A binder for this site on an N-acetyltransferase domain-containing protein has to cover a greasy surface of leucines and phenylalanines while accommodating the lysines, arginines and acidic side chains scattered around it. The binding outcomes below came from computation on predicted structures, and none was measured.

Target sequence: MNNMKIGIFSDDVEYDLSHFDCGEESLNTFLTAHLKRQHRGKFLRGYVLVASGEKPRVLGYYTLSGSCFEKAYLPSKTQQKRVPYKNVPSVTLGRLAIDKRFQGQGLGELLVTHALKTVYLASFAVGIHGIFVEALNDSAKNFYLKLGFIALQAENENTLFLPTKTIERLFAD

Starting minibinder, 71 residues: MSRSRSSWKRILAYFLRRAKKSLRDDDGDDDDDDKFAIFIFILEELPKLFGISFTELLLLFIFAFIEAEKD

Computed backbone of the complex, before any changes:
Amino acid sequence: MNNMKIGIFSDDVEYDLSHFDCGEESLNTFLTAHLKRQHRGKFLRGYVLVASGEKPRVLGYYTLSGSCFEKAYLPSKTQQKRVPYKNVPSVTLGRLAIDKRFQGQGLGELLVTHALKTVYLASFAVGIHGIFVEALNDSAKNFYLKLGFIALQAENENTLFLPTKTIERLFAD
Amino acid sequence: MSRSRSSWKRILAYFLRRAKKSLRDDDGDDDDDDKFAIFIFILEELPKLFGISFTELLLLFIFAFIEAEKD
């Protein structure tokens, strides 16, 4: 039986974080030093991929937070005119990381898919026009583009967006 | 209302292509047990996310594997 699972970070669980290394020190440090506090404070919701056990070992994680961006970032004036506010209400996929030993197996892509499902479900309760992400590198950018994310006209050219209407096509019956 | 088949099936095809490539590159060393466990985990999670049956996913995987053998 496979002992891995994906779930929301739990304040009541003592996770094994001791060997986590995704190859990016800022993401390693975020998991060990910041995730729990920011999750508890409701500045974000953390989600973890764990190997189950007495002390579940974190193999990967991502974060979601409520956010917005200027509608001028949308790539066309038609899209911009549809937004009745100055800012586009959205959810940010703030961080995503997989331990080096588990990379290259599709787990990062699985976490993104899980995040899209989570945003889909949240959109029934609150107004969310889509999910916003900054790609850390060209490989991540290409993966997001393959899923249907569109590039925004933000100062950071690696800023991408997937509309809720597109997410709905993935998961609605 | 008909859902576009290419939307979620494109994501599934992506996962199936990655799994096929990973299994084909297998040389039988110790890391292969971890690769197999990860593959099984992905196969268990995808039906839950997309609301499809495990049987339906398995059939799609089998058809994709058969198509690859035919070229």

Two binder helices, joined by an acidic loop, lay against the target. Every change below was made in the binder, and the residues it touched are the target's.

The first mutant was Trp8→Lys + Ile11→Met, in the first helix. Trp8 had grazed the target's Leu170, and Ile11 had rested against Leu147 and Leu170. The predicted effect was positive, and this became the working design. Lys8 made fuller contact with Leu170, Met11 kept both leucines, and the binder's Ser4 gained a hydrogen bond to the backbone of Arg169. Flexible side chains may have let the helix settle closer.

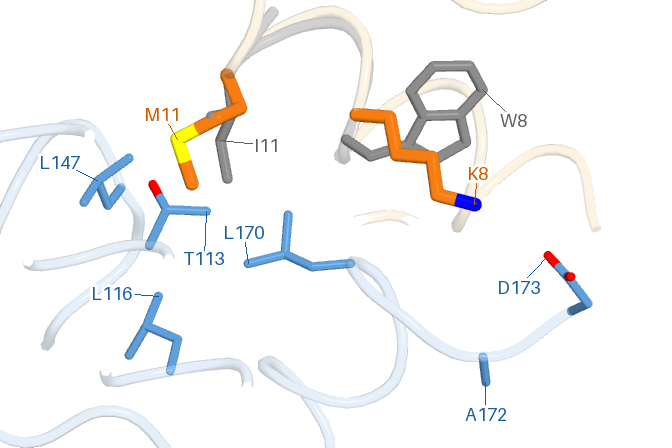
Trp8→Lys + Ile11→Met near the target's Leu147 and Leu170, with old side chains gray, new ones orange and target residues blue. These views use one predicted model apiece and draw its polar contacts as dashes; the text goes by what most predictions agree on, which may be fewer bonds.

In Ser4→Asn + Asp30→Leu, the serine had hydrogen-bonded to the backbone of Arg169 and Ala172, while the loop aspartate had no regular partner. The mutant came out far behind in the prediction. It had no reliable placement on the target, so no contacts could explain the loss.

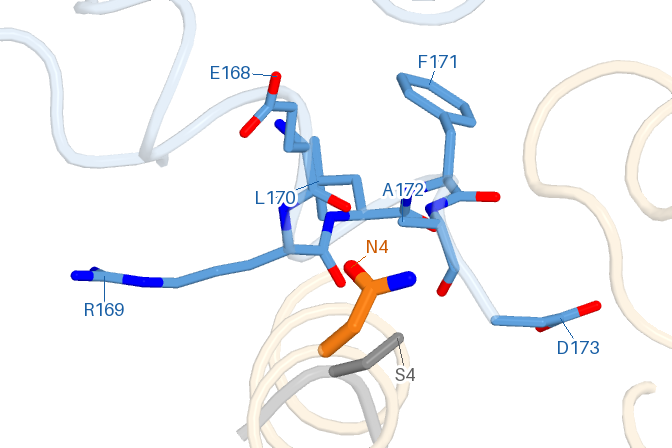
Ser4→Asn, overlaid on the earlier pose, near the target's Arg169 and Ala172.

Arg18→Ser + Asp29→Pro + Phe50→Leu touched both helices and the loop. Arg18 had met Gly104 and formed a salt bridge with Glu109, Asp29 had been free, and Phe50 had sat against Thr113, Leu170 and Phe171. The combination was computed to be very unfavorable. Its binding mode was uncertain, perhaps because a charge pair and an aromatic contact were removed together.

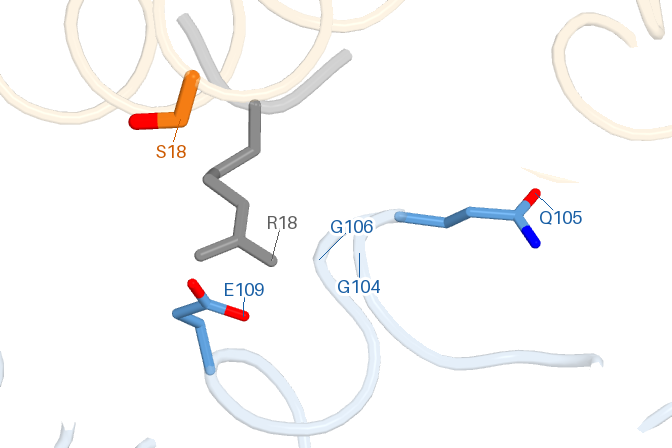
Arg18→Ser, overlaid on the earlier pose, near the target's Gly104 and Glu109.

On the second helix came Ile38→Phe + Glu45→Asp. Ile38 had nestled among Met4, Phe102, Gln105 and Leu107, and Glu45 had leaned on Leu110. This mutant was expected to be a much weaker binder, with no dependable pose. The ring may have crowded its pocket, or the shorter acid may have suited the leucine poorly.

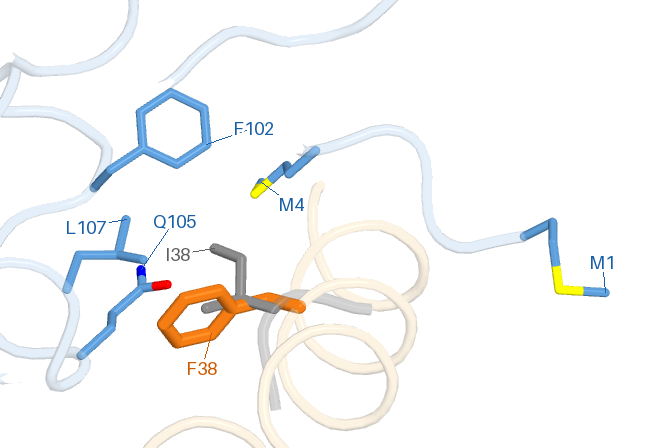
Ile38→Phe among the target's Met4, Phe102, Gln105 and Leu107.

Tyr14→Ile + Phe15→Val + Arg18→Ser replaced large first-helix side chains that all touched Glu109. Tyr14 had also reached Phe143 and Lys146, Phe15 had reached Leu110, and Arg18 had held the salt bridge. The mutant came out ahead in the prediction and became the working design. Ile14 met Lys146 and Leu147, Val15 stayed on Glu109, and Ser18 hydrogen-bonded to it. The binder's Leu46 also reached Leu110, suggesting that less bulk allowed a closer fit.

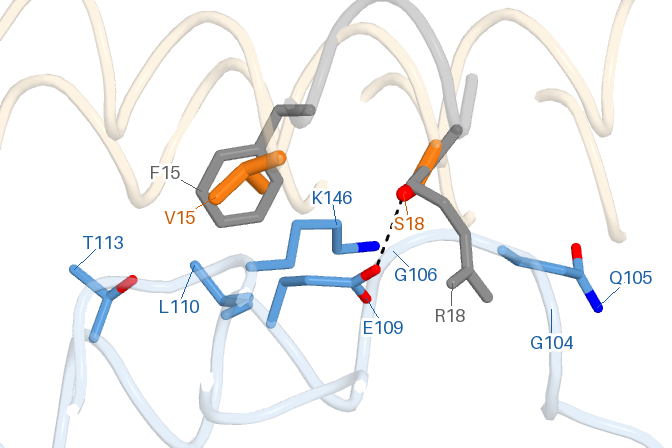
Phe15→Val + Arg18→Ser around the target's Glu109 and Leu110.

Before Arg10→Phe + Ser18→Met, the arginine had only brushed Lys146, Leu147 and Gly148, and the serine had bonded to Glu109. The predicted effect was negative. The pose shifted, with Phe10 against Leu116, Leu147 and Leu170, and Met18 against Gly106 and Glu109. The binder's Arg17 gained a salt bridge to Glu109, but the new contacts apparently did not repay the lost hydrogen bonds from Ser18 to Glu109 and Ser4 to Ala172.

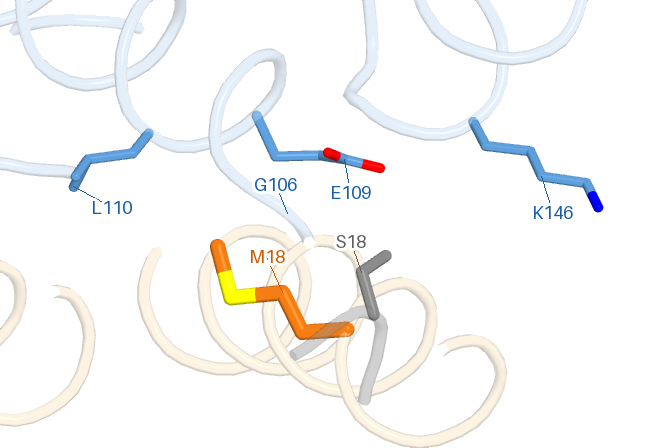
Ser18→Met beside the target's Gly106 and Glu109.

Arg10→Met + Ala19→Leu altered that same peripheral arginine and an alanine that skimmed Gln105 and Gly106. The pair was computed to be unfavorable. Met10 found no lasting partner and Leu19 only grazed Gln105, so the added hydrophobic surface probably stayed exposed.

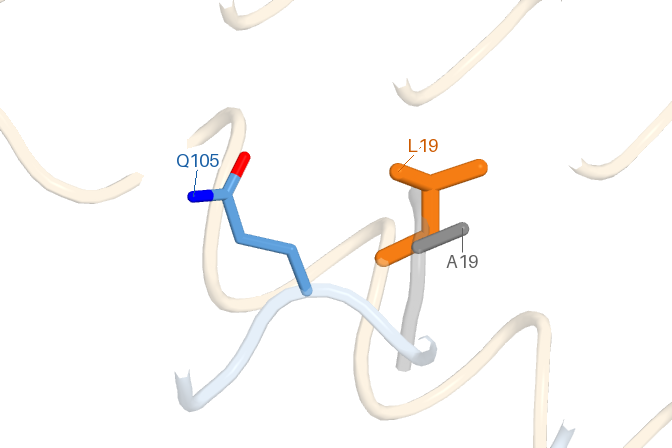
Ala19→Leu next to the target's Gln105.

Ala19→Asn + Phe41→Leu changed the alanine again, along with a second-helix ring surrounded by the target's Met4, Lys5, Ile6, Leu49, Leu107 and Leu110. The mutant was expected to be a far weaker binder and could not be placed reliably. Leucine may have underfilled that broad pocket, although Asn19 could share the blame.

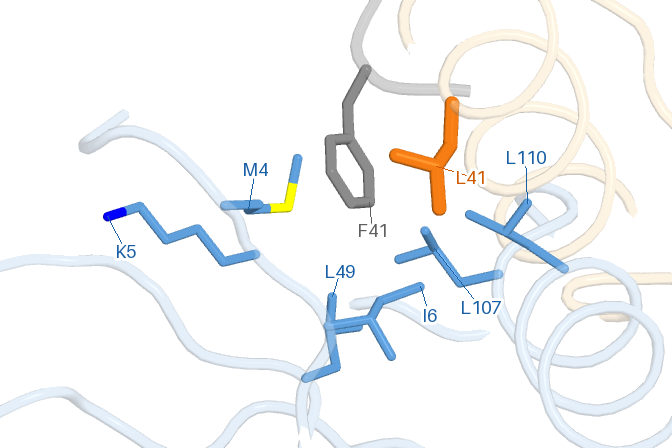
Phe41→Leu, overlaid on the earlier pose, among the target's Met4, Ile6, Leu49, Leu107 and Leu110.

Next was Ser4→Asn + Ser22→Gly + Ile38→Val + Glu45→Gln. Ser4 had bonded to the backbone of Arg169 and Ala172, Ser22 had touched Gln105, Ile38 had occupied the pocket by Phe102, and Glu45 had lain on Leu110. The set was computed to be favorable and was carried forward. Val38 and Gln45 kept their predecessors' partners, Asn4 touched Arg169 without the hydrogen bonds, and Gly22 skimmed Gly104 and Gln105. These contacts did not explain the gain, though a neutral amide may suit Leu110 better than an acid.

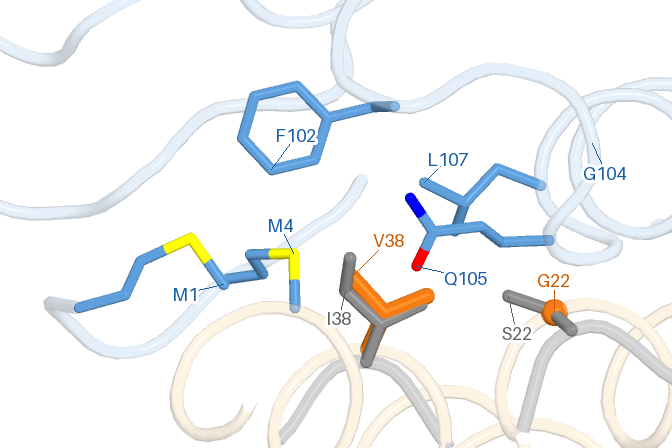
Ser22→Gly + Ile38→Val near the target's Phe102, Gly104, Gln105 and Leu107.

Val38→Thr + Gln45→Asn revisited the valine between Met4, Phe102, Gln105 and Leu107, and the glutamine on Leu110. It came out behind in the prediction. Thr38 hydrogen-bonded to Gln105 but lost Met4 and Phe102, and Asn45 no longer held Leu110. The likely cost was lost nonpolar contact.

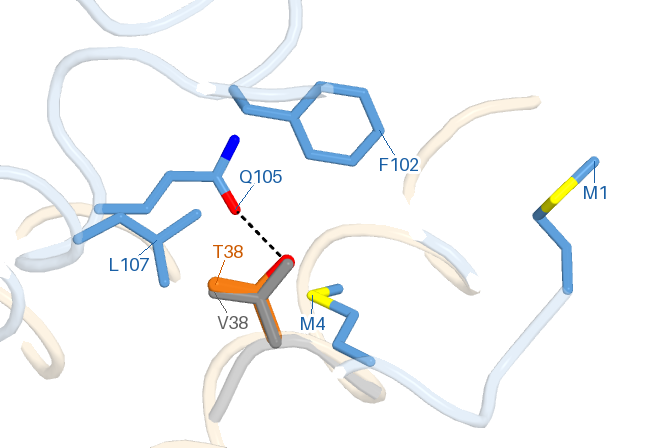
Val38→Thr among the target's Met4, Phe102, Gln105 and Leu107.

In Val15→Met + Ala19→Glu, the valine had rested on Glu109 and the alanine had lightly met Gln105 and Gly106. The predicted effect was strongly negative, leaving no trustworthy pose. An acid near the target's Glu109 might have been repelled.

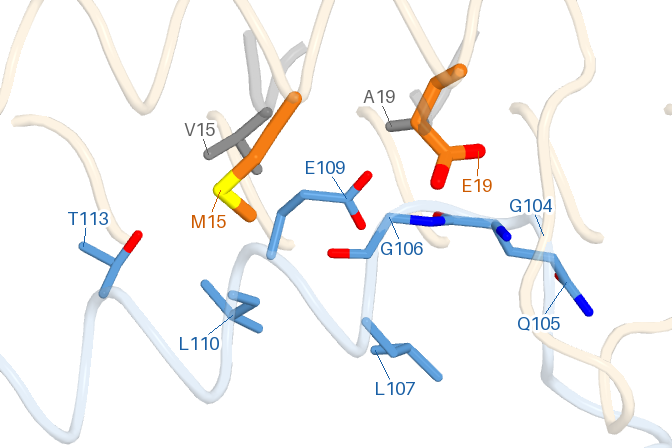
Val15→Met + Ala19→Glu, overlaid on the earlier pose, near the target's Gln105, Gly106 and Glu109.

Ile14→Pro + Lys48→Arg replaced a residue lying against Lys146 and one at the fringe of Lys117. This was computed to be highly unfavorable, and the placement was uncertain. Proline lacks the backbone NH that a helix needs and probably distorted the first helix.

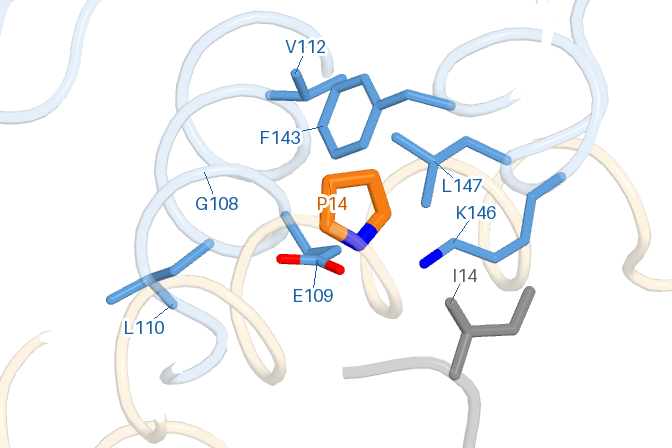
Ile14→Pro, overlaid on the earlier pose, near the target's Glu109, Lys146 and Leu147.

Ser7→Ala + Arg24→Phe + Ile42→Val + Phe50→Leu followed. Ser7 had touched Arg169, Arg24 had been free, Ile42 had covered Gly106 and Leu107, and Phe50 had met Thr113, Leu170 and Phe171. The mutant fell far behind in the prediction, without a credible pose. Leu50 had now appeared in two large losses, suggesting that the ring mattered, though it was never changed alone.

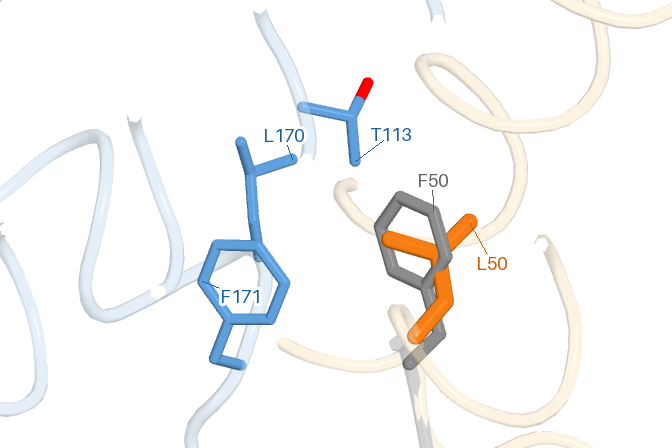
Phe50→Leu beside the target's Thr113, Leu170 and Phe171.

With Ile14→Tyr + Ser18→Gly, the contacts at stake were the isoleucine's with Lys146 and the serine's hydrogen bond to Glu109. A much weaker binder was expected. Tyr14 reached Glu109, Lys146 and Leu147, but Gly18 only skimmed Gly104, Gln105 and Gly106. Glycine removed the hydrogen bond and may also have loosened the helix.

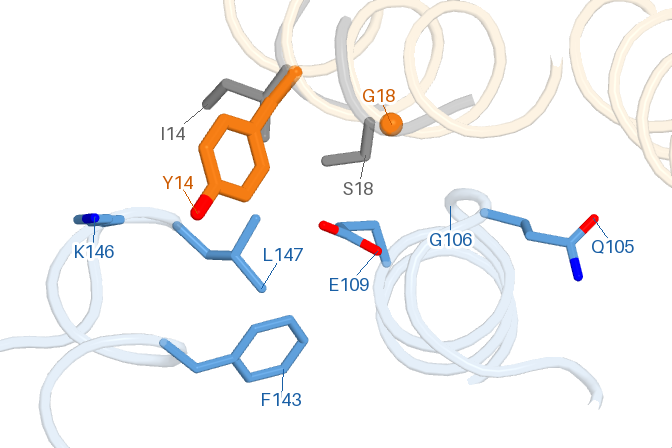
Ile14→Tyr + Ser18→Gly around the target's Gly106, Glu109, Lys146 and Leu147.

Ser7→Gln + Ile14→Asp + Ile42→Trp altered residues facing, respectively, Arg169, Lys146 and the Gly106–Leu107 stretch. The predicted effect was large and negative, with no settled binding mode. Tryptophan may have been too bulky against the backbone at Gly106, and Asp14 would have brought an acid near Glu109.

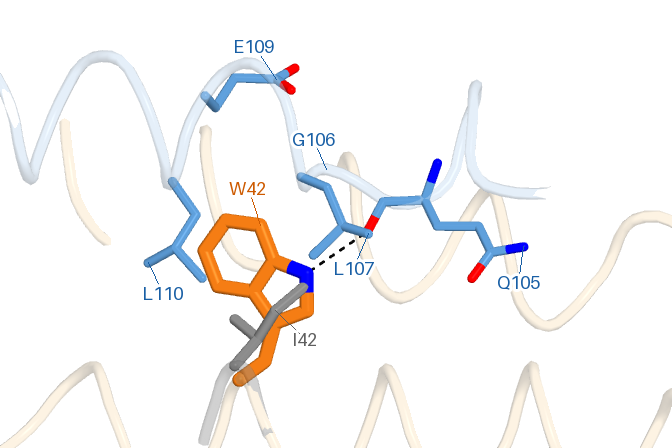
Ile42→Trp by the target's Gly106, Leu107 and Leu110.

Asp29→Pro + Asp30→Leu changed two loop acids with no regular hold on the target. The mutant was expected to be a stronger binder and became the working design. Pro29 met Arg101, and Leu30 lay across Arg101, Phe102 and Gln105. The binder's Gly22 gained a backbone hydrogen bond to Gln105, while Val38 lost touch with that residue. The loop probably helped by extending the nonpolar interface. Both changes had appeared in earlier large losses, so their value evidently depended on the surrounding sequence.

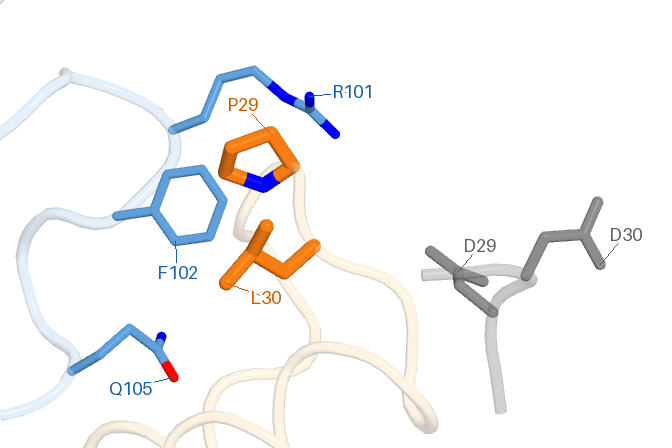
Asp29→Pro + Asp30→Leu near the target's Arg101, Phe102 and Gln105, with the old binder overlaid on the new pose.

In Ala19→His + Leu23→Tyr + Val38→Phe + Leu49→Pro, the first two residues had grazed Gln105, and Val38 had sat among Met4, Phe102 and Leu107. The binder's Leu49 had touched Thr113, His114 and Lys117, with a backbone hydrogen bond to the lysine. The mutant came out far behind in the prediction and lacked a convincing pose. Proline may have disrupted the second helix, and Phe38 may again have been too large.

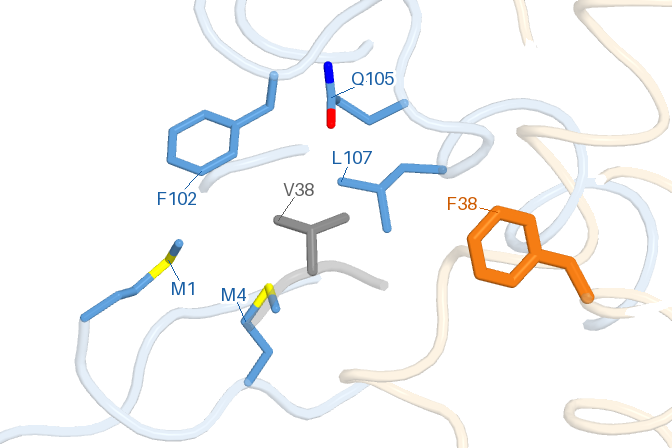
Val38→Phe, overlaid on the earlier pose, among the target's Met4, Phe102 and Leu107.

The best design overall was therefore the one that added Pro29 and Leu30. It had a confidently modelled interface and was expected to be a much stronger binder than the start.

Final sequence: MSRNRSSKKRMLAIVLRSAKKGLRDDDGPLDDDDKFAVFIFILEQLPKLFGISFTELLLLFIFAFIEAEKD

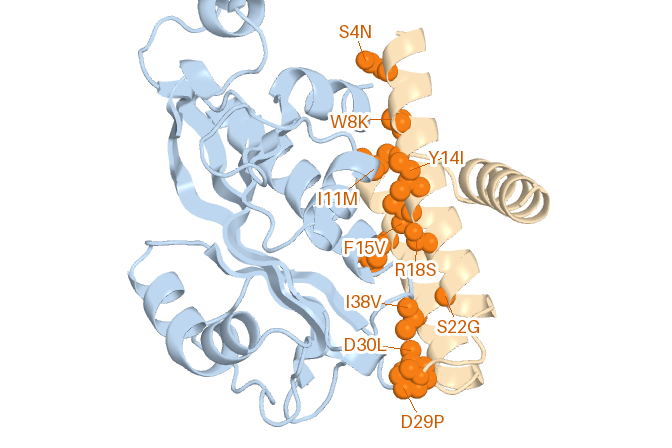
The final complex, with the target pale blue, the binder pale orange and side chains that differ from the start as orange spheres.

Because changes always came in groups, the preferences at single positions are inferences. The predictions favored a hydrophobic second helix: Phe41 in the pocket by the target's Ile6 and Leu107, Phe50 by Leu170 and Phe171, and aliphatic side chains at binder positions 38, 42 and 49, with Gln45 long enough to reach Leu110. On the first helix they favored Met11 against the target's Leu147 and Leu170, compact residues at 14 and 15, a small hydrogen-bond donor at 18 for Glu109, and alanine at 19. Nonpolar loop residues at 29 and 30 suited the target's Arg101 and Phe102. The predictions argued against prolines within helices, shrinking either anchoring phenylalanine, aromatic bulk at 38 or 42, a polar residue at 38, hydrophobic replacements for Arg10, and new acids near the target's Glu109.